A Minibinder for a HicB-like Antitoxin

The surface covered by the binder ran from several β-strands and their adjoining loops onto the side of an α-helix, and it mixed small and hydrophobic residues with acidic ones. It belonged to a Rhodospirillales protein containing a HicB-like antitoxin domain.

Target sequence: MHCTYPAVIETDDEGGFSAYFPDLPGCAAAGETVEACYADAGPALALHLRGMIADGEPLPPATTLHAVTPDPDVRVAAVLLVSADVSGKRTRINVTMDSAVLAAIDAVTTNRSAFLADAAMEALKRRSSA

Starting design, 86 residues: MKERILELLKAGKLDEVEKALREFVKQGVSKEEIEEFLEYIMNAYKVDEELRKMAIKALYAIARNPERTVKELFGILKLIRRHYGR

Computed backbone of the complex, before any changes:
């Protein structure tokens, strides 16, 4: 599942940067540069959303980027969109595969199910961009 | 105060947790006291290093004003409970 939320990157008191998500209190990131803080925000978003999904909690609607109103008392470095891919509910399925293909999969992974799930996501991404 | 908040959080009484957090912040707590409180909660749930790091980063947002402090603290406690609580 692909999720996108706006984040606000602010300067902090220590000369670095921090990010928060208006829609997701408690989800935060940090970095010594804006770029580092942004890179930290994706994993932070994913971690936060995984907890909400695991608890069966509905995800809040994302505030549109232009509707985000930063605190006027802070120095805002950026207001931007952050995306994360998070797992939904897992459903067990049974599949039949060519035994040579399956052996090749087993040679490169110890987790057959994870490998197949990742490959399916990659294939879906290619199809949706067409 | 921290013990009461932990007990309420474990019981899932989230409205009471938020109210108790408002009381805690209203006392005029320092950033160090907030960090100590968070460490107490995280230790009680045996939170792993990844979530601990994110919770500490949220402290940078907490020091700005009381209303934001309550919102972010409540968000962090719910996050911990979602990942580790019952």
């Amino acid at each position: 599942m692909h999720c996108t939320y706006p984040a606000v990157i602010e300067t902090d008191d220590e000369g670095g940067f921090s990010a928060y998500f208006p829609d997701l209190p408690g989800c935060a990131a940090a970095g010594e540069t804006v770029e580092a803080c942004y890179a930290d925000a994706g994993p932070a978003l994913a971690l936060h959303l995984r907890g909400m999904i695991a608890d069966g909690e509905p995800l809040p609607p994302a505030t549109t980027l232009h509707a985000v109103t930063p605190d006027p008392d802070v120095r805002v470095a950026a207001v931007l969109l952050v995306s994360a891919d998070v797992s939904g509910k897992r459903t067990r399925i049974n599949v039949t595969m060519d035994s040579a293909v399956l052996a090749a999969i087993d040679a490169v992974t110890t987790n057959r199910s994870a490998f197949l799930a990742d490959a399916a996501m990659e294939a879906l991404k290619r199809r949706s961009s067409a | 105060m921290k013990e009461r908040i932990l007990e309420l959080l474990k019981a899932g009484k989230l409205d009471e947790v938020e109210k108790a957090l408002r009381e805690f912040v209203k006392q005029g707590v320092s950033k160090e006291e907030i960090e100590e409180f968070l460490e107490y909660i995280m230790n009680a749930y045996k939170v792993d290093e990844e979530l601990r790091k994110m919770a500490i980063k949220a402290l940078y947002a907490i020091a700005r004003n009381p209303e934001r402090t309550v919102k972010e603290l409540f968000g962090i406690l719910k996050l911990i409970r979602r990942h580790y609580g019952r």

The binder faced this surface with its fourth and fifth helices. Each trial introduced one substitution into the best design so far, called the reference, and was compared with it. All structures, and all verdicts on whether binding rose, fell or held steady, came from computation rather than measurement.

Trial 1. Arg68Lys, in the binder's fifth helix, was predicted to diminish binding. Arginine had formed a salt bridge with the target's Glu10 and rested against its Tyr20, whereas the lysine variant could not be placed reliably on the target. Lysine kept the positive charge, so the longer reach or flat guanidinium group of arginine may have mattered. The starting design remained the reference.

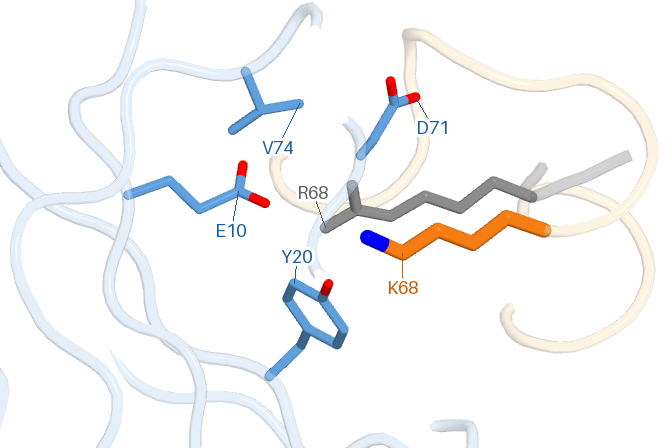
Arg68Lys near the target's Glu10, Tyr20, Asp71 and Val74, with the old side chain in gray, the new one in orange and target residues in blue. In every panel, a dashed line is a polar contact in that particular model; the discussion ignores those that don't recur across predictions.

Trial 2. Ile76Gln, in the same helix, also diminished predicted binding and was dropped. Isoleucine had only grazed the target's Gly26, and no dependable complex emerged with glutamine. So faint a contact hardly explained the loss, although a polar side chain might have disturbed the binder's own hydrophobic packing.

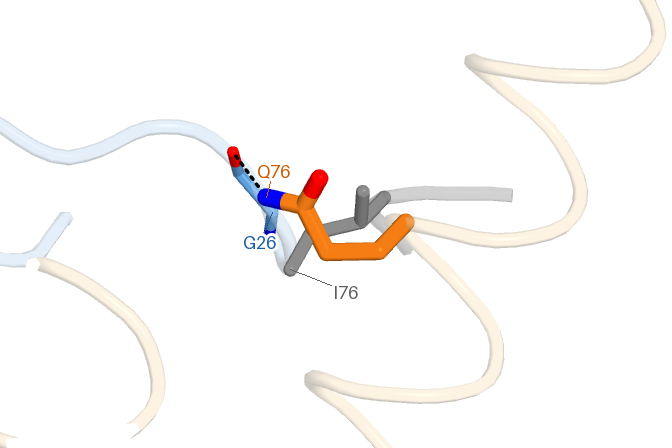
Ile76Gln beside the target's Gly26.

Trial 3. Replacing Glu72 with tyrosine (Glu72Tyr) was predicted to diminish binding sharply. This fifth-helix glutamate had lain against the target's Pro25 and made a hydrogen bond to the backbone of Gly26. With tyrosine, the binder's position became uncertain. The rigid ring probably could not reproduce the fit of glutamate against this loop, and the substitution was discarded.

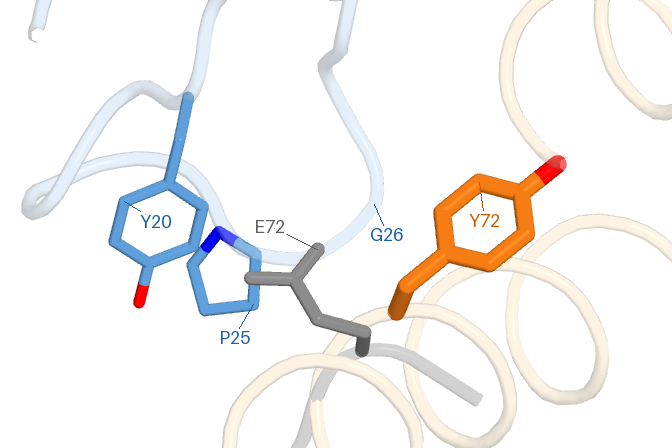
Glu72Tyr with the target's Tyr20, Pro25 and Gly26.

Trial 4. For Gly75Met, about one helical turn farther along, the prediction was again greatly diminished binding. Glycine had just brushed the target's Pro25 and Gly26, and the methionine variant gave no trustworthy arrangement of the two proteins. The helix may have passed too close to the loop to leave room for a long side chain. Glycine was retained.

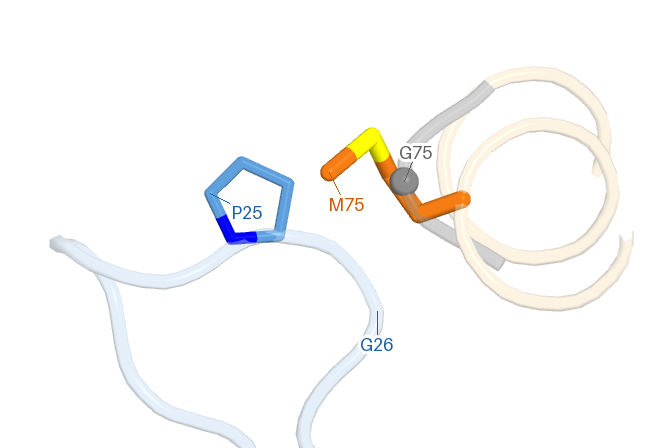
Gly75Met next to the target's Pro25 and Gly26.

Trial 5. Lys57Leu, in the fourth helix, was predicted to diminish binding and was not kept. Lysine had served two purposes, lying across the target's Ala29 and Ala30 while forming a salt bridge with Asp40. The leucine variant yielded no well-defined complex. Leucine could offer hydrocarbon to the alanines but no charge to the aspartate, a likely reason for the loss.

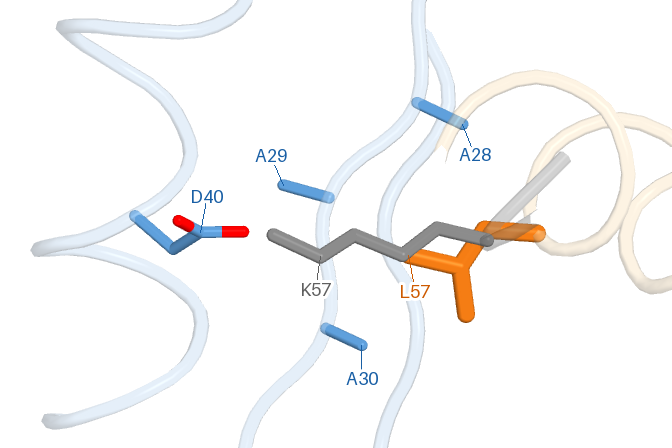
Lys57Leu with the target's Ala28, Ala29, Ala30 and Asp40.

Trial 6. Arg82Gln, near the end of the fifth helix, was predicted to boost binding greatly. Arginine had packed against the target's Gly51, Met52 and Asp55 and formed a salt bridge with Glu57. Glutamine preserved the packing and made hydrogen bonds to both Asp55 and Glu57, while the binder's Lys78 took up a salt bridge with Glu57. The shorter, neutral amide apparently allowed two binder residues to share the acidic pair. This variant became the reference.

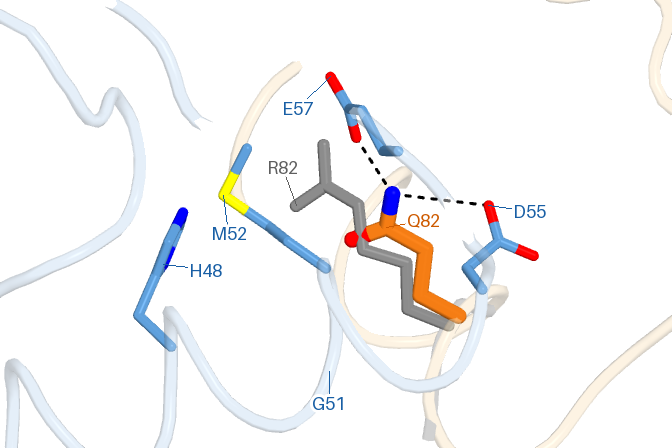
Arg82Gln among the target's His48, Gly51, Met52, Asp55 and Glu57.

Trial 7. Glu72Gly diminished predicted binding relative to the new reference and was set aside. The hydrogen bond to the target's Gly26 disappeared, and only glancing contact with that residue and Pro25 remained. The binder's Arg64 gained a hydrogen bond to Ser18, but its Met54, Lys57 and Gln82 lost packing against the target's Cys27, Ala29 and Met52, respectively. Such scattered changes suggested that the glutamate had helped to seat both helices.

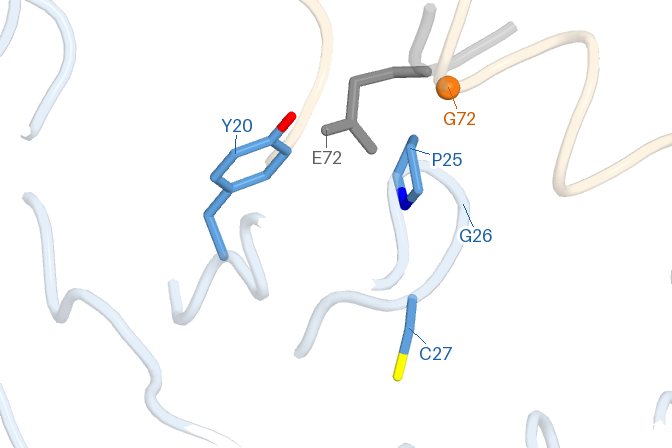
Glu72Gly with the target's Tyr20, Pro25, Gly26 and Cys27.

Trial 8. The fourth-helix substitution Glu50Trp was predicted to diminish binding severely. Glutamate had leaned on the target's Leu47, and with tryptophan no convincing placement was found. A neighboring leucine might seem to invite a hydrophobic partner, but the indole ring was perhaps too bulky for the space. Glutamate stayed.

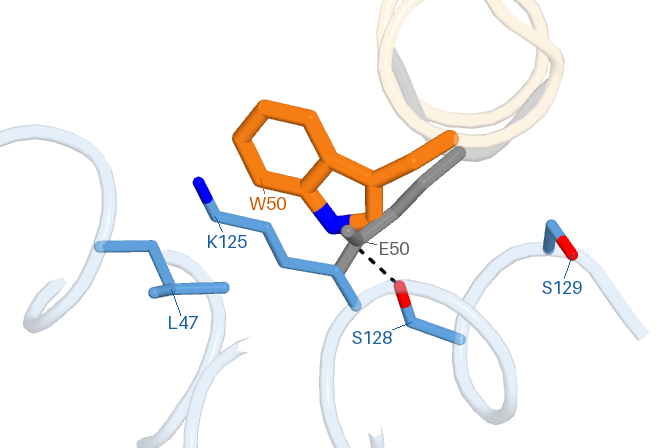
Glu50Trp with the target's Leu47, Lys125, Ser128 and Ser129.

Trial 9. Reversing a fifth-helix charge with Lys78Glu greatly diminished predicted binding. The salt bridge to the target's Glu57 gave way to two negative charges close together, and the binder's Gln82 lost its hydrogen bonds to Asp55 and Glu57. Repulsion seemed to have undone the whole network formed in trial 6, and lysine was retained.

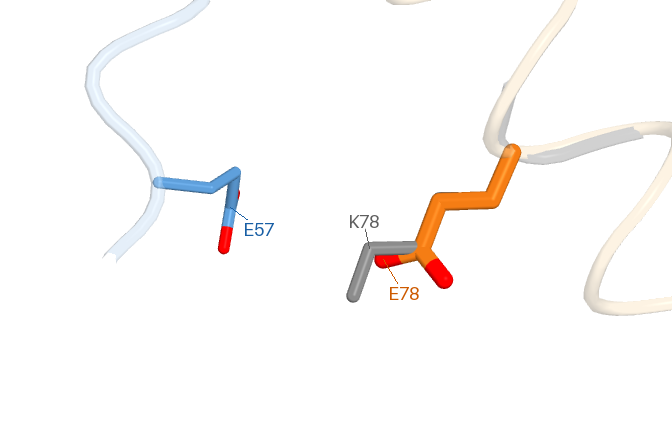
Lys78Glu opposite the target's Glu57.

Trial 10. With Glu72Ser, binding was predicted to diminish markedly, and the reference stood. Serine made only marginal contact with the target's Pro25 and Gly26 and did not replace the hydrogen bond. As in trial 7, the binder's Met54 lost its packing on Cys27, and Gln82 its packing on Met52. A polar group on so short a side chain was apparently insufficient, although the contacts did not explain why the loss was larger than with glycine.

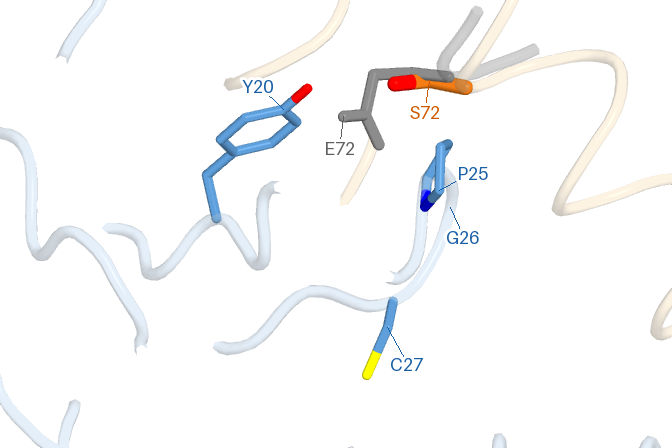
Glu72Ser with the target's Tyr20, Pro25, Gly26 and Cys27.

Trial 11. Arg68Ser was predicted to diminish binding and was likewise dropped. In the reference, arginine formed salt bridges with the target's Glu10 and Asp71 and lay against Tyr20. Serine held no lasting contact, and new packing between the binder's His83 and the target's Leu47 did not compensate. Together with trial 1, this pointed to a need for the reach and shape of arginine as well as its charge.

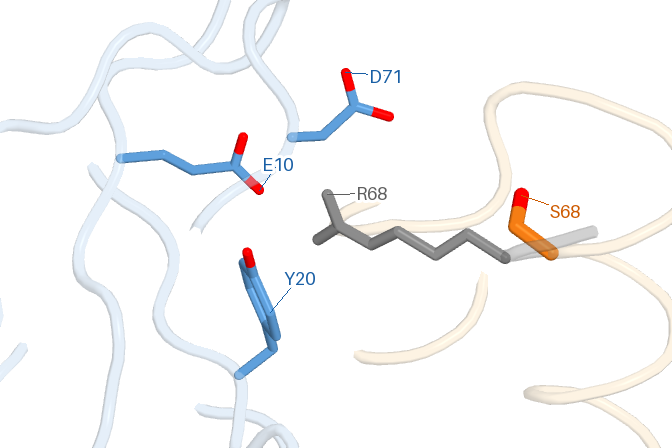
Arg68Ser near the target's Glu10, Tyr20 and Asp71.

Trial 12. Diminished binding was also the prediction for Lys57Met. Methionine still lay across the target's Ala29 and Ala30 but gave up the contact with Ala28 and the salt bridge to Asp40. The binder's Met54 and Gln82 again lost their packing on Cys27 and Met52. Since neither branched leucine nor flexible methionine could stand in for lysine, its charge was probably the missing feature, and lysine stayed.

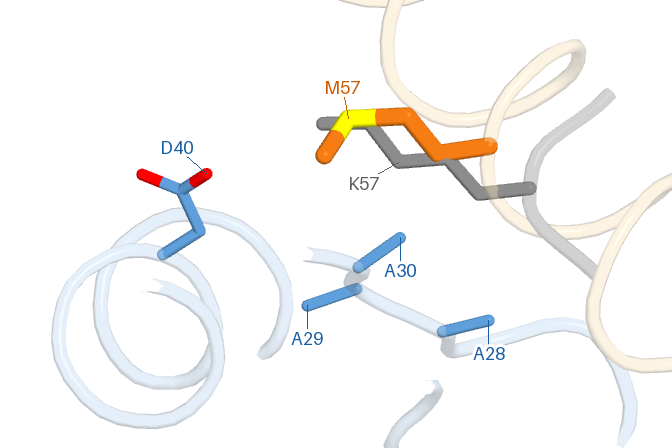
Lys57Met with the target's Ala28, Ala29, Ala30 and Asp40.

Trial 13. Arg64Asn, in the fourth helix, left predicted binding essentially unchanged. Arginine had formed a salt bridge with the target's Glu10 in the starting design, but it had no persistent partner in the current reference, and asparagine found none either. There was apparently little to lose in this setting. With no gain, the substitution was not adopted.

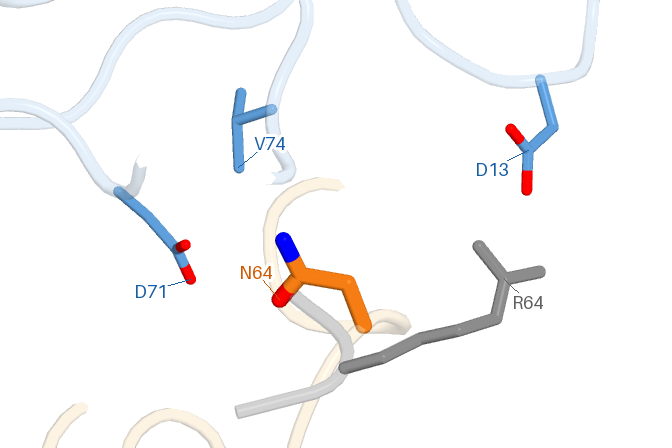
Arg64Asn with the target's Asp13, Asp71 and Val74.

Trial 14. Lys71Glu, a charge reversal in the fifth helix, was predicted to boost binding. Both side chains rested on the target's Pro25, so the local contact did not explain the gain. The differences lay in the fourth helix, where the binder's Tyr60 now packed against the target's Ala30, and Arg64 against Glu10 and Thr11. The new charge may have acted indirectly by adjusting how the helices sat. The reference now carried both Arg82Gln and Lys71Glu.

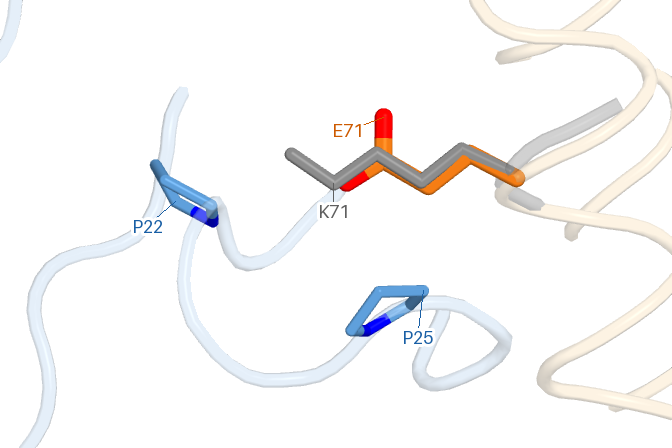
Lys71Glu beside the target's Pro22 and Pro25.

Trial 15. Gln82Trp was predicted to diminish binding greatly and was discarded. Tryptophan spread over the target's His48, Gly51, Met52, Asp55 and Glu57, but without the two hydrogen bonds of glutamine. Elsewhere the binder's Ala58 gained packing on Gly26, while its Tyr60 and Ile76 lost theirs on Ala30 and Gly26, and Arg64 lost a hydrogen bond to the backbone of Gly16. Broader packing seemed a poor exchange for well-matched polar contacts, and the ring may also have shifted the binder.

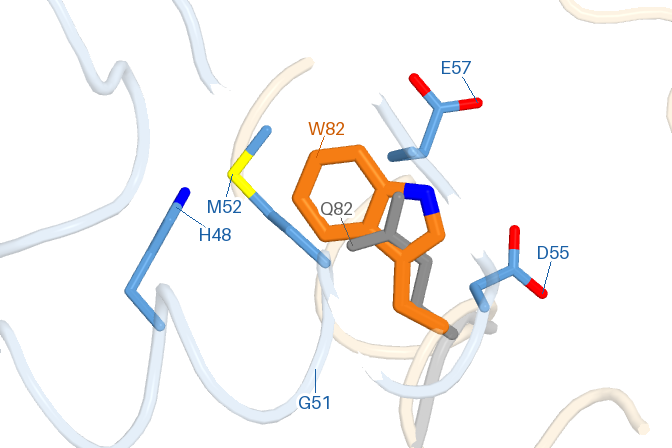
Gln82Trp among the target's His48, Gly51, Met52, Asp55 and Glu57.

Trial 16. Ala61Val, in the fourth helix, boosted predicted binding. Alanine had only skimmed the target's Glu10, Ser18 and Tyr20, whereas valine packed against Tyr20. Its two additional methyl groups probably filled a small gap beside the aromatic ring. The substitution was carried forward.

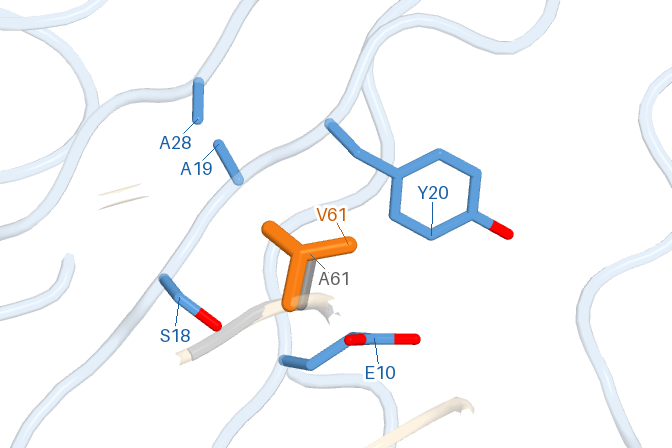
Ala61Val with the target's Glu10, Ser18, Ala19, Tyr20 and Ala28.

The best design thus combined Ala61Val, Lys71Glu and Arg82Gln. It was predicted to bind far better than the starting design, and its interface was modelled with confidence.

Final design: MKERILELLKAGKLDEVEKALREFVKQGVSKEEIEEFLEYIMNAYKVDEELRKMAIKALYVIARNPERTVEELFGILKLIRQHYGR

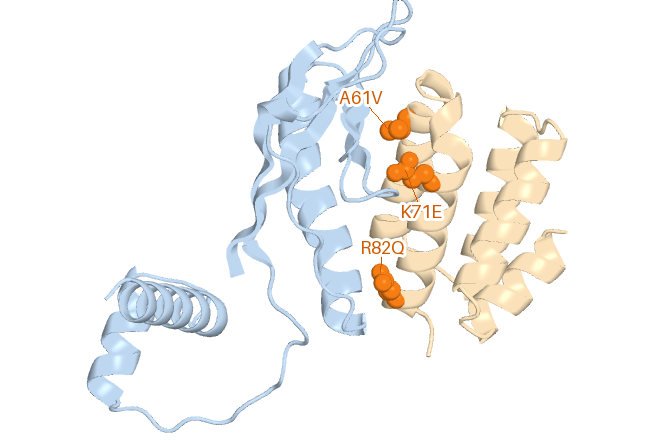
The final complex, with the target in pale blue, the binder in pale orange and the side chains that differ from the start as orange spheres.

Taken together, the predictions favored well-fitted polar partners for the target's acidic residues. These were lysine at binder position 57 for the target's Asp40, and lysine at 78 with glutamine at 82 for its Asp55 and Glu57. Arginine was preferred at binder position 68, although in the final model it only packed against Tyr20, and the hydrogen bond to Glu10 came from the binder's Asn65. The binder's Arg64 made several contacts in that model but had been replaceable earlier.

Against the target's Pro25 and Gly26, the predictions favored glutamate at binder positions 71 and 72, glycine at 75 and isoleucine at 76, while the target's Tyr20 was better served by valine than alanine at 61. The binder's Leu51, Met54, Leu79 and His83 lined the target helix around Leu47, His48 and Gly51, but were never varied. The changes to avoid, on these predictions, were bulky side chains at binder positions 50, 72, 75 and 82, shorter ones at 68 and 72, loss of the positive charge at 57, and an acidic residue at 78.